# A nanobody against an archaeal GON domain-containing protein

The surface this nanobody covers has two parts: a largely hydrophobic helical face and a neighboring loop with aromatic side chains and accessible backbone. It belongs to a GON domain-containing protein from a Thermoprotei archaeon. All structures and binding outcomes here come from computational prediction, not from measurement.

Target sequence: MTLENQDDKLAGVCGLYCGNCIIYRIYHDNFTKAAEVLAKAFGIASEEIKCYGCRSSDSKSWSKDCYFKKCAEKRGIDFCYKCEKYPCPQLLEFANAAEHRKVIFENNQRIREVGLRKWLEEQDKKWRCPVCKGKVSFYNVRCPHCGNTLKI

Starting nanobody: DVQLVESGGGLVNPGGSLRLSCAASGRTSSTFAYGWFRQAPGKEREFVVAIFRNGFTLDAVSLEGRFTISRDNAKNTVYLQINSLRPEDTAVYYCASGKFGLGYYDDYERFFQYWGQGTLVTVSS

A model of the two together, with the target as the first chain:
């Protein structure tokens, strides 16, 4: 058991989990070939494939221009679910724009029910390969560490 | 949201060539990538090749560059050119599209949300 799941920075303002984000995994697990492919697909430099988490203020992080991060900061809240307008139209549109984002409302509900620390423990256990225990992203069909087919 | 219809499959001799077509309709303006996958009898479906909105193409290394994807935006059609066909290329070929369609390994299926029905390619032995 690692302690990496206790980093509050892994819980995005919107309810996403950074630990299963493909950008976060590629950068932190040093999958440089995958970073090169992804960069070409986006038409950017491969060194721009880096992420320090959705709570980072670093101007080089993938999350640097996140609307929800800036909105929450302006309102003085740490999660979108604490906003009086939750769920707002922007969050609904964001959640529907990609498959991995559809769990945002479920995640926010669970965080409210069990608290941030417990939720992070649940996510850390969920997003690991059952064979090698390596961390996996939402978009991995096979474990990038050992090749085991993932049944998530 | 997006409908995909493959065509062009059939029986071919080893060493031959074949071009598959994938007609896309519906809300195609938000498509980030189109891809081709194939599934041989008794095997898992595998990634063949993809083309991204910006024109970048990615192919499976194991296929040795024999598979080329191209796109005709005016016709909303994606093509798969298969050259130097071998009996092991016998499979059902699927066209797929997605709003975010990239993984960094050869199994990109979760990146693609819309799938065609498949077209059978048989290479005689």
């Amino acid at each position: 058991m690692t302690l990496e799941n206790q980093d509050d920075k892994l819980a995005g303002v919107c309810g996403l989990y950074c630990g299963n984000c493909i950008i976060y995994r590629i950068y932190h697990d040093n999958f440089t070939k995958a970073a090169e492919v992804l960069a070409k697909a986006f038409g950017i430099a491969s060194e721009e494939i880096k992420c320090y988490g959705c709570r980072s203020s670093d101007s080089k992080s993938w999350s640097k221009d996140c609307y929800f991060k800036k909105c929450a900061e302006k309102r003085g809240i740490d999660f979108c679910y604490k906003c009086e307008k939750y769920p707002c139209p922007q969050l609904l549109e964001f959640a529907n724009a990609a498959e991995h984002r559809k769990v945002i409302f479920e995640n926010n509900q669970r965080i409210r029910e069990v608290g941030l620390r417990k939720w992070l423990e649940e996510q850390d256990k969920k997003w690991r390969c059952p064979v090698c225990k390596g961390k996996v992203s939402f978009y991995n069909v096979r474990c990038p560490h050992c090749g085991n087919t993932l049944k998530i | 949201d997006v409908q995909l219809v493959e065509s062009g499959g059939g029986l071919v001799n080893p060493g031959g060539s074949l071009r598959l077509s994938c007609a896309a309709s519906g809300r195609t303006s938000s498509t980030f990538a189109y891809g081709w996958f194939r599934q041989a009898p008794g095997k898992e479906r595998e990634f063949v090749v993809a083309i991204f909105r910006n024109g970048f193409t990615l192919d499976a290394v194991s296929l040795e560059g024999r598979f080329t994807i191209s796109r005709d935006n005016a016709k909303n059609t994606v093509y798969l050119q298969i050259n130097s066909l071998r009996p092991e290329d016998t499979a059902v070929y699927y066209c797929a599209s997605g709003k975010f369609g990239l993984g960094y390994y050869d199994d990109y299926e979760r990146f693609f949300q819309y799938w065609g029905q498949g077209t059978l390619v048989t290479v005689s032995s």

Numbering runs sequentially along each chain, without an antibody scheme. At the start, the binder's CDR1 and CDR2 loops lie against the target's helix from Val37 to Phe42, while CDR3 spans that helix and the target's loop from Phe138 to Pro144. Each mutant is built on the current lead, initially the starting nanobody, and compared with it.

## Phe111Leu

Replacing Phe111 in CDR3 with leucine is predicted to weaken binding. The phenylalanine rests against the target's Tyr139, whereas the mutant cannot be placed reliably on the target. Leucine keeps the hydrophobic character, so its shorter, branched shape may be the difficulty.

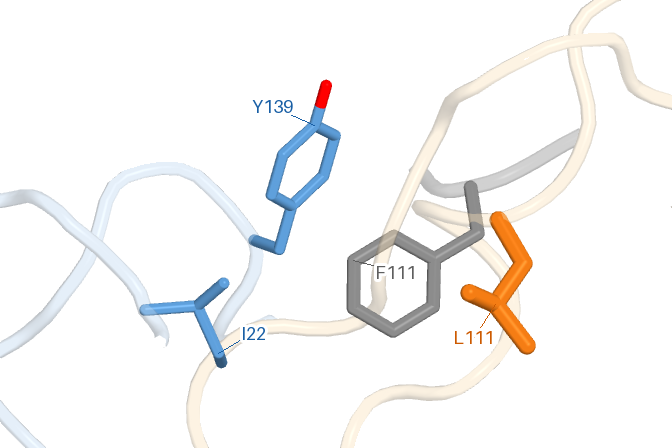
Phe111Leu overlaid on the earlier pose near target Ile22 and Tyr139, with the old side chain gray, the new one orange and target residues blue. Here and below, any dashes link polar atoms that lie close in one sampled model; the description keeps to bonds found in a majority of the models.

## Phe111Lys

With lysine at the same position, computed binding goes down. The ring that meets target Tyr139 is gone, and again no dependable complex emerges. A charged amine is probably costly in this nonpolar setting. The starting nanobody remains the current lead.

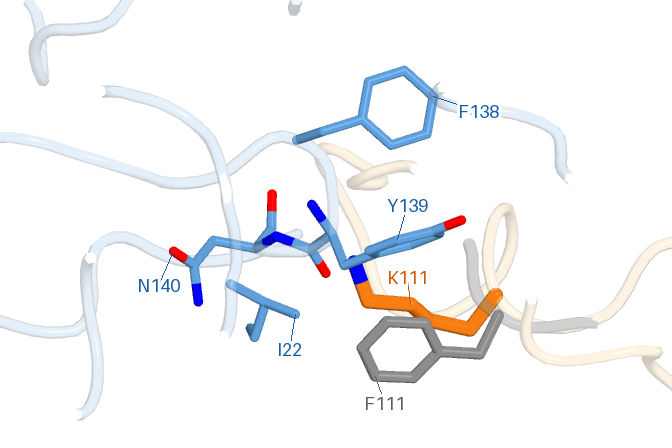
Phe111Lys overlaid on the earlier pose near target Ile22, Phe138, Tyr139 and Asn140.

## Gly101Phe and Gln113Met

Together, the CDR3 mutations Gly101Phe and Gln113Met are predicted to strengthen binding. Gly101 has no consistent contact, while the new phenylalanine just reaches the target's Leu38. Gln113 grazes target Glu99, and methionine grazes both Glu99 and Lys102 of the target.

Extra hydrophobic surface beside the helix could help, but these contacts are light and neither mutation is tested alone. Both carry forward in the new lead.

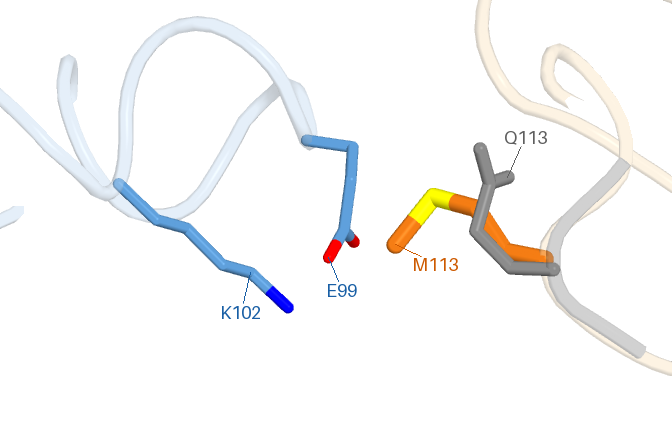
Gln113Met beside target Glu99 and Lys102.

## Leu102Gly

Computed binding goes up sharply when Leu102 in CDR3 becomes glycine. In the current lead, the leucine sits against the target's Ile22, Ile23 and Leu38. Glycine only brushes Ile22 and Leu38, and the binder's Tyr105 loses its hydrogen bond to the backbone of target Pro144.

The gains appear nearby: binder Phe101 settles against target Val37, binder Asp107 against target Asn140, and binder Phe111 against target Ile22. Removing a bulky side chain and freeing the backbone may let the whole loop seat better. A residue can make good-looking contacts while obstructing its neighbors. This mutant becomes the current lead.

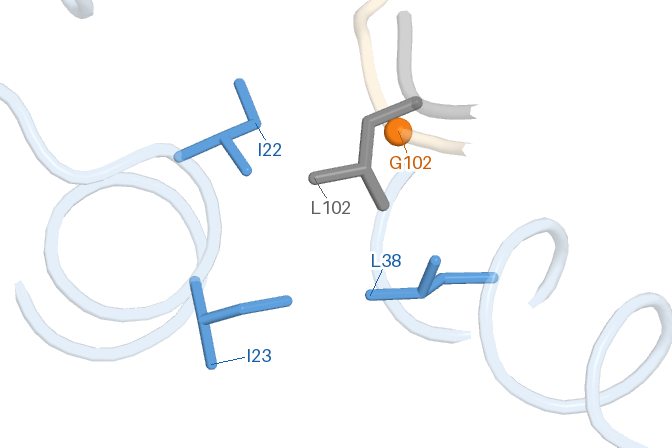
Leu102Gly near target Ile22, Ile23 and Leu38.

## Phe56Thr

Phe56Thr, in CDR2, is predicted to weaken binding greatly. The ring lies across the target's Lys40 and Ala41, whereas threonine offers a hydrogen bond to the Lys40 backbone. The nanobody changes position, and binder Phe32, Phe100 and Asp107 lose contact with target Phe42, Ala98 and Asn140, respectively. One hydrogen bond seems a poor exchange for a broad nonpolar surface that steadies the binder on the helix.

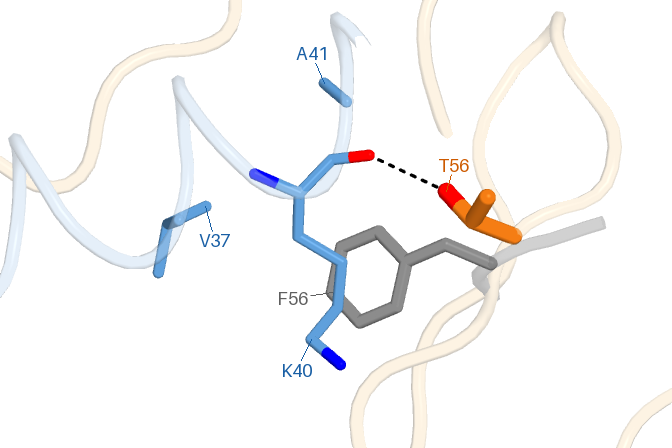
Phe56Thr near target Val37, Lys40 and Ala41.

## Phe100Leu

Leucine in place of Phe100 in CDR3 leaves computed binding about the same. Phenylalanine touches the target's Ala98 and His100, and leucine keeps only Ala98. A smaller hydrophobic side chain apparently suffices here, but with no gain, the current lead keeps Phe100.

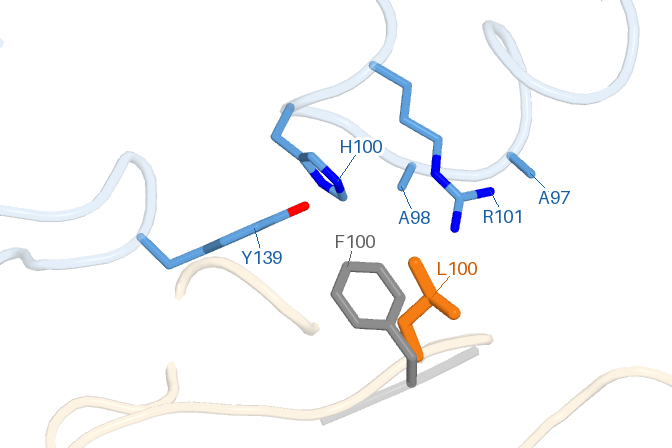
Phe100Leu near target Ala97, Ala98, His100, Arg101 and Tyr139.

## Phe100Leu and Phe101Gly

When Phe100Leu is combined with Phe101Gly, computed binding goes down steeply. In the current lead, these rings contact target Ala98 and His100, and target Val37, respectively. The mutant has no trustworthy placement.

Because Phe100Leu alone is neutral, the loss points to position 101. The starting nanobody also has Gly101, but next to Leu102. With both side chains gone, the loop may have too little hydrophobic surface to hold the helix.

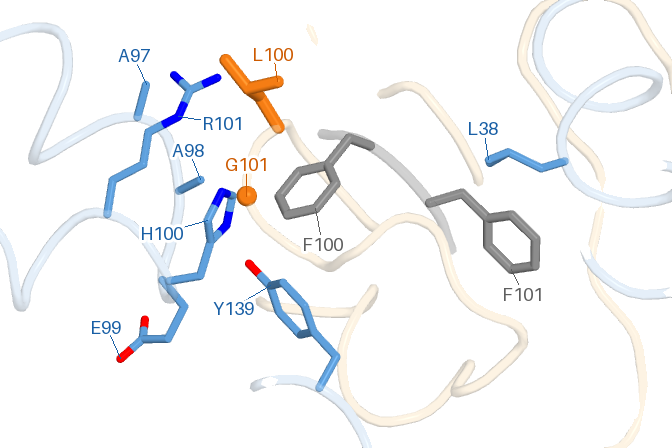
Phe100Leu and Phe101Gly overlaid on the earlier pose near target Leu38, Ala97 to Arg101, and Tyr139.

## Phe32Ile and Arg110Pro

Pairing Phe32Ile in CDR1 with Arg110Pro in CDR3 is predicted to weaken binding severely. Binder Phe32 covers the target's Ala41 and Phe42. Binder Arg110 hydrogen-bonds to the backbone of target Phe138 and lies along Phe138, Tyr139 and Val141.

The mutant's position on the target is uncertain. Isoleucine lacks the flat ring, and proline lacks arginine's reach while constraining the backbone, so either could be responsible.

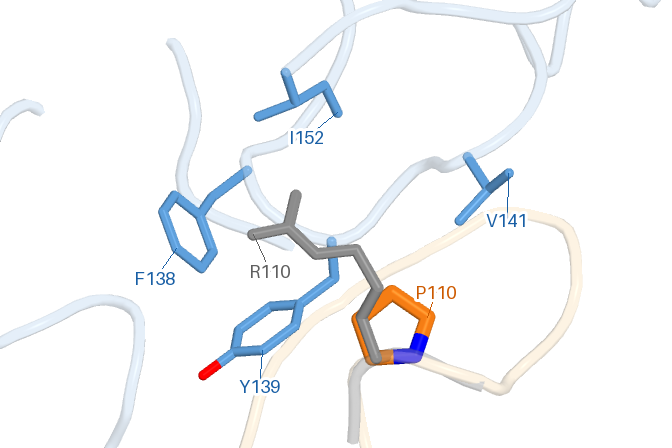
Arg110Pro overlaid on the earlier pose near target Phe138, Tyr139, Val141 and Ile152.

## Phe56Tyr and Tyr104Arg

A large drop in computed binding follows Phe56Tyr in CDR2 together with Tyr104Arg in CDR3. Binder Phe56 covers target Lys40 and Ala41, while binder Tyr104 nestles among the target's Ile22, Ile26, Phe31, Ala34, Asn140 and Pro144.

No reliable arrangement is found for the mutant. Putting a charge into that mostly hydrophobic pocket looks more disruptive than adding a hydroxyl at position 56, but the pair does not separate the two effects.

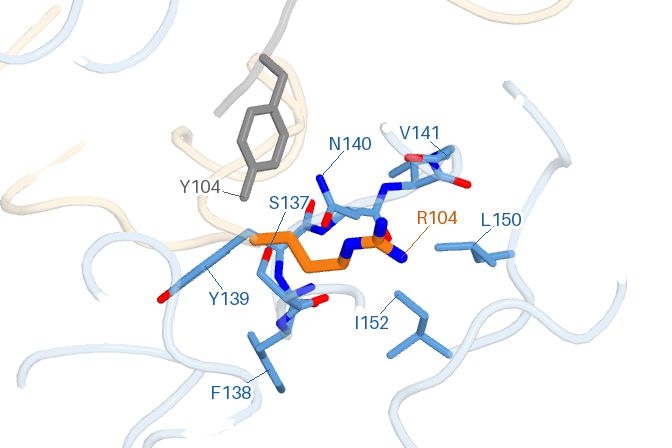
Tyr104Arg overlaid on the earlier pose near target Ser137 to Arg142, Leu150 and Ile152.

## Gly103Ser

Serine at CDR3 position 103 makes computed binding go down markedly. The glycine lightly touches target Ile22, Ile26 and Ala34, and the serine grazes Ala34 and Asn140.

The surrounding loop rearranges. Binder Phe100 leaves target Ala98, binder Phe101 moves from target Val37 to Ile22, and binder Tyr104 loses Ile22. Binder Tyr105 gains target Arg142, but binder Lys99 approaches the like-charged target Arg101. This turn probably needs the small size or backbone freedom of glycine.

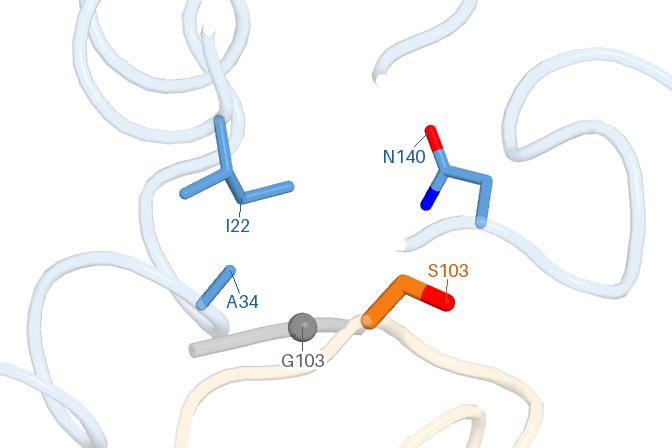
Gly103Ser near target Ile22, Ala34 and Asn140.

## Arg110Asn

On its own, Arg110Asn in CDR3 is predicted to weaken binding substantially. The arginine lies along target Phe138, Tyr139 and Val141 and bonds to the Phe138 backbone, while the mutant yields no convincing complex. Asparagine can also donate hydrogen bonds, but it is uncharged and probably too short to do both jobs.

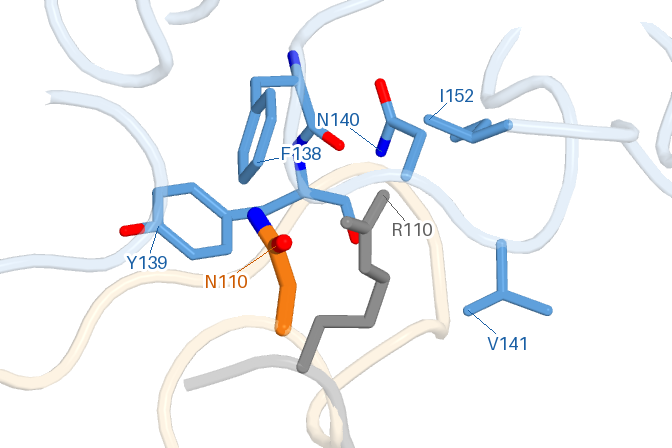
Arg110Asn overlaid on the earlier pose near target Phe138 to Val141 and Ile152.

## Phe111Trp

Computed binding goes down a long way with tryptophan at CDR3 position 111. Like the phenylalanine, it contacts target Ile22 and Tyr139. However, binder Phe101 loses target Val37, and binder Arg110 loses target Val141. The larger ring may keep its own partners at the cost of displacing the rest of the loop.

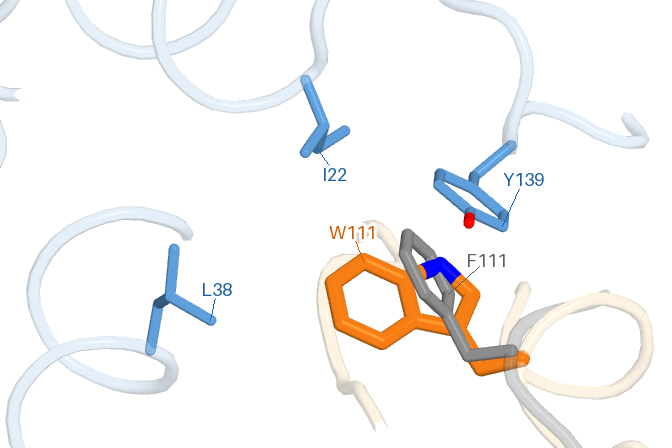
Phe111Trp near target Ile22, Leu38 and Tyr139.

## Asn54Thr

The CDR2 mutation Asn54Thr is predicted to weaken binding. Threonine preserves asparagine's hydrogen bonds to the backbone of target Lys40 and Ala41, and adds contact with Phe42, so the local contacts do not explain the loss. In CDR3, binder Phe100 trades target Ala98 for Ile22, and binder Phe101 loses target Val37. The branched side chain may subtly alter how the nanobody sits.

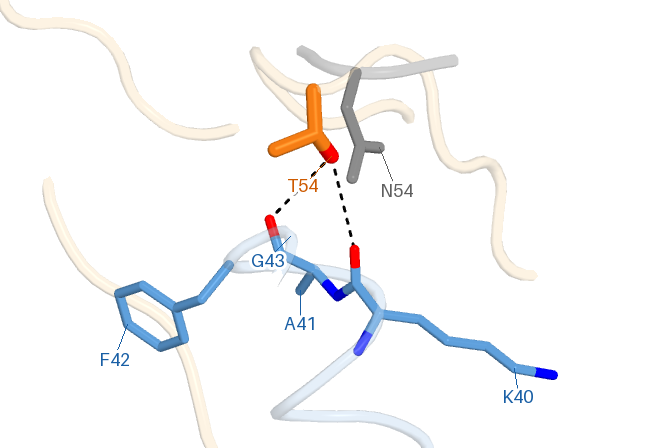
Asn54Thr near target Lys40, Ala41, Phe42 and Gly43.

## Tyr104Ser and Arg110Val

With both Tyr104Ser and Arg110Val in CDR3, computed binding goes down heavily. The mutant gives up the ring that fills the pocket between target Ile22 and Pro144, along with the arginine that bonds to target Phe138, and it cannot be positioned with confidence. Since replacing Arg110 alone with asparagine already causes a large loss, this pair cannot show how much Tyr104 contributes.

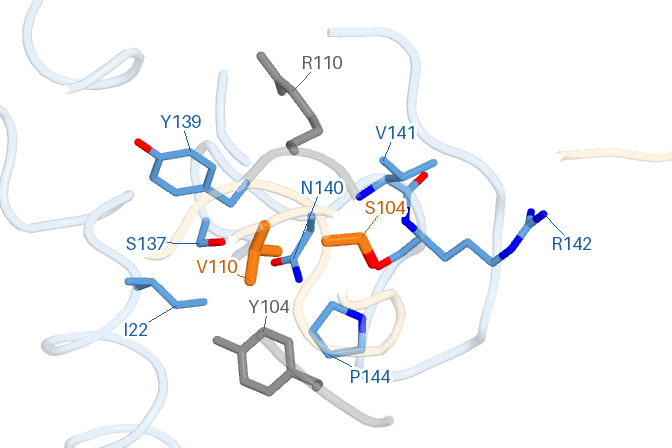
Tyr104Ser and Arg110Val overlaid on the earlier pose near target Ile22, Ser137, Tyr139 to Arg142, and Pro144.

## Leu58Thr

Changing Leu58 in CDR2 to threonine is predicted to weaken binding considerably. Leucine leans on the target's Val37, whereas threonine makes no lasting contact. Binder Phe101 picks up target Leu38, but binder Phe32 loses target Ala41 and binder Phe111 loses target Ile22. The shorter, more polar side chain apparently removes a support on the helix.

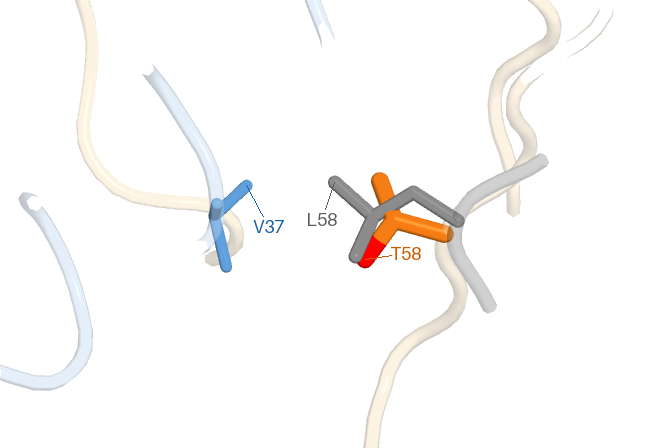
Leu58Thr beside target Val37.

## Asp107Val

Asp107Val in CDR3 brings a large fall in computed binding. The aspartate contacts target Asn140 and Val141 and hydrogen-bonds to the backbone of Val141 and Arg142. Valine's side chain cannot form such bonds, and it loses touch with the target. The nanobody moves, parting binder Arg110 from target Val141 and binder Phe111 from target Ile22. Exposed backbone here seems to need a polar partner.

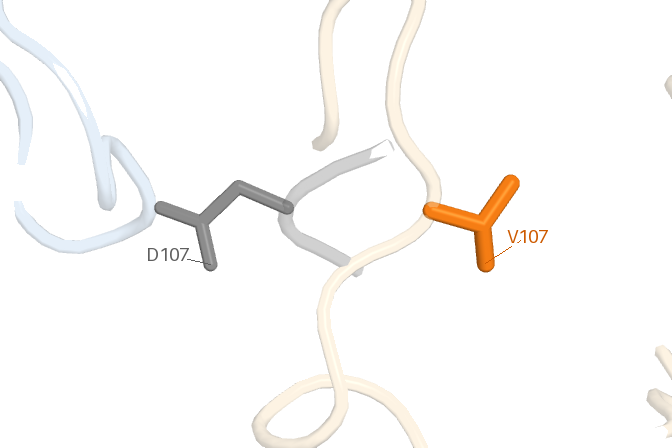
Asp107Val, with the earlier binder overlaid on the new pose and no target residue close enough to draw.

## Asp107Asn

Asparagine at position 107 is predicted to weaken binding strongly. It retains aspartate's contacts and backbone hydrogen bonds, though binder Phe100 loses target Ala98 and binder Phe111 loses target Ile22.

Charge is a plausible explanation, since both valine and asparagine remove it. A carboxylate generally accepts stronger hydrogen bonds than an amide, and this one lies near target Arg142, with which it forms a salt bridge in the starting design.

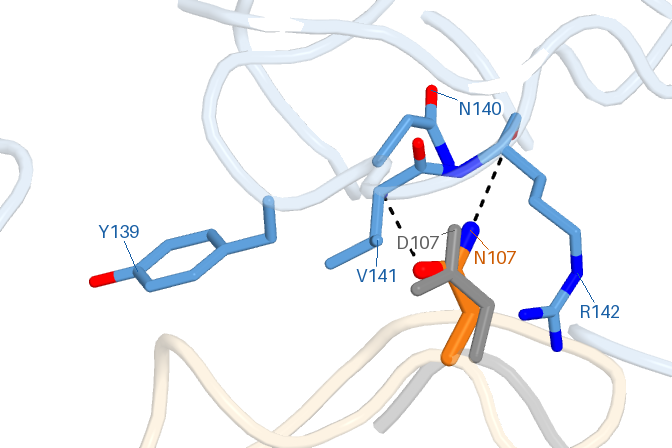
Asp107Asn near target Tyr139, Asn140, Val141 and Arg142.

## Phe111Met

With methionine at CDR3 position 111, computed binding goes up. Phenylalanine presses against target Ile22 and Tyr139, while methionine only skims Tyr139. The gain appears at binder Phe101, which now also meets target Leu38 and Phe42.

A flexible, unbranched, uncharged side chain may give the loop room to settle on the helix. That would distinguish methionine from bulky tryptophan, branched leucine and charged lysine, although the last two are tested only in the starting design. This mutant becomes the current lead.

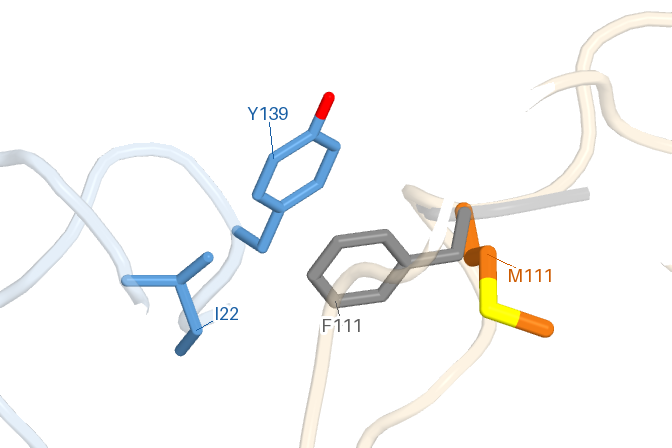
Phe111Met near target Ile22 and Tyr139.

## The final design

The best design overall carries Gly101Phe, Leu102Gly, Phe111Met and Gln113Met, all in CDR3. It is predicted to bind far better than the starting nanobody, with a confidently modelled interface.

Final nanobody: DVQLVESGGGLVNPGGSLRLSCAASGRTSSTFAYGWFRQAPGKEREFVVAIFRNGFTLDAVSLEGRFTISRDNAKNTVYLQINSLRPEDTAVYYCASGKFFGGYYDDYERMFMYWGQGTLVTVSS

Binder Phe101 now spans target Val37, Leu38, Ala41 and Phe42. Binder Tyr104 fills its pocket and hydrogen-bonds to target Asn140, and the binder's framework residue Glu44 forms a salt bridge with target Arg142.

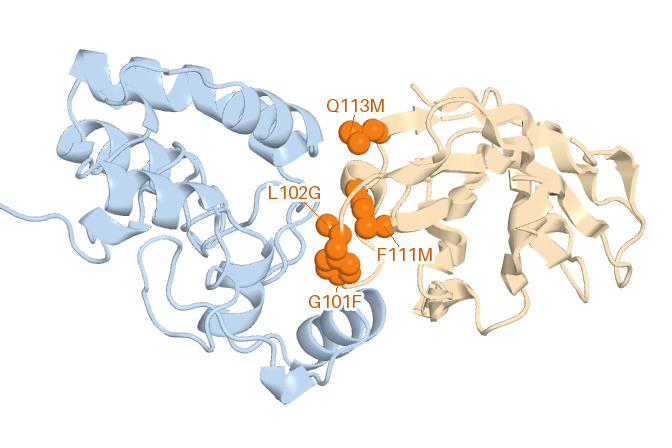
The final complex, with the target pale blue, the binder pale orange and side chains that differ from the start as orange spheres.

## What this target wants from a binder

On the target's helix from Val37 to Phe42, the predictions favor broad hydrophobic cover from binder Phe56, Leu58 and Phe101, with Asn54 bonding to the backbone. Binder Phe32 and Tyr104 also supply aromatic contacts, although neither is tested alone.

Along the target's loop from Phe138 to Arg142, the predictions favor charged side chains that reach the backbone: aspartate at binder position 107 and arginine at 110. Within CDR3, they favor room to settle, with glycines at 102 and 103 and methionine at 111, while position 100 accepts phenylalanine or leucine.

The changes to avoid, according to the predictions, are threonine at the CDR2 contacts 54, 56 and 58, loss of the charge at 107, a short side chain at 110, and added bulk at 102, 103 or 111.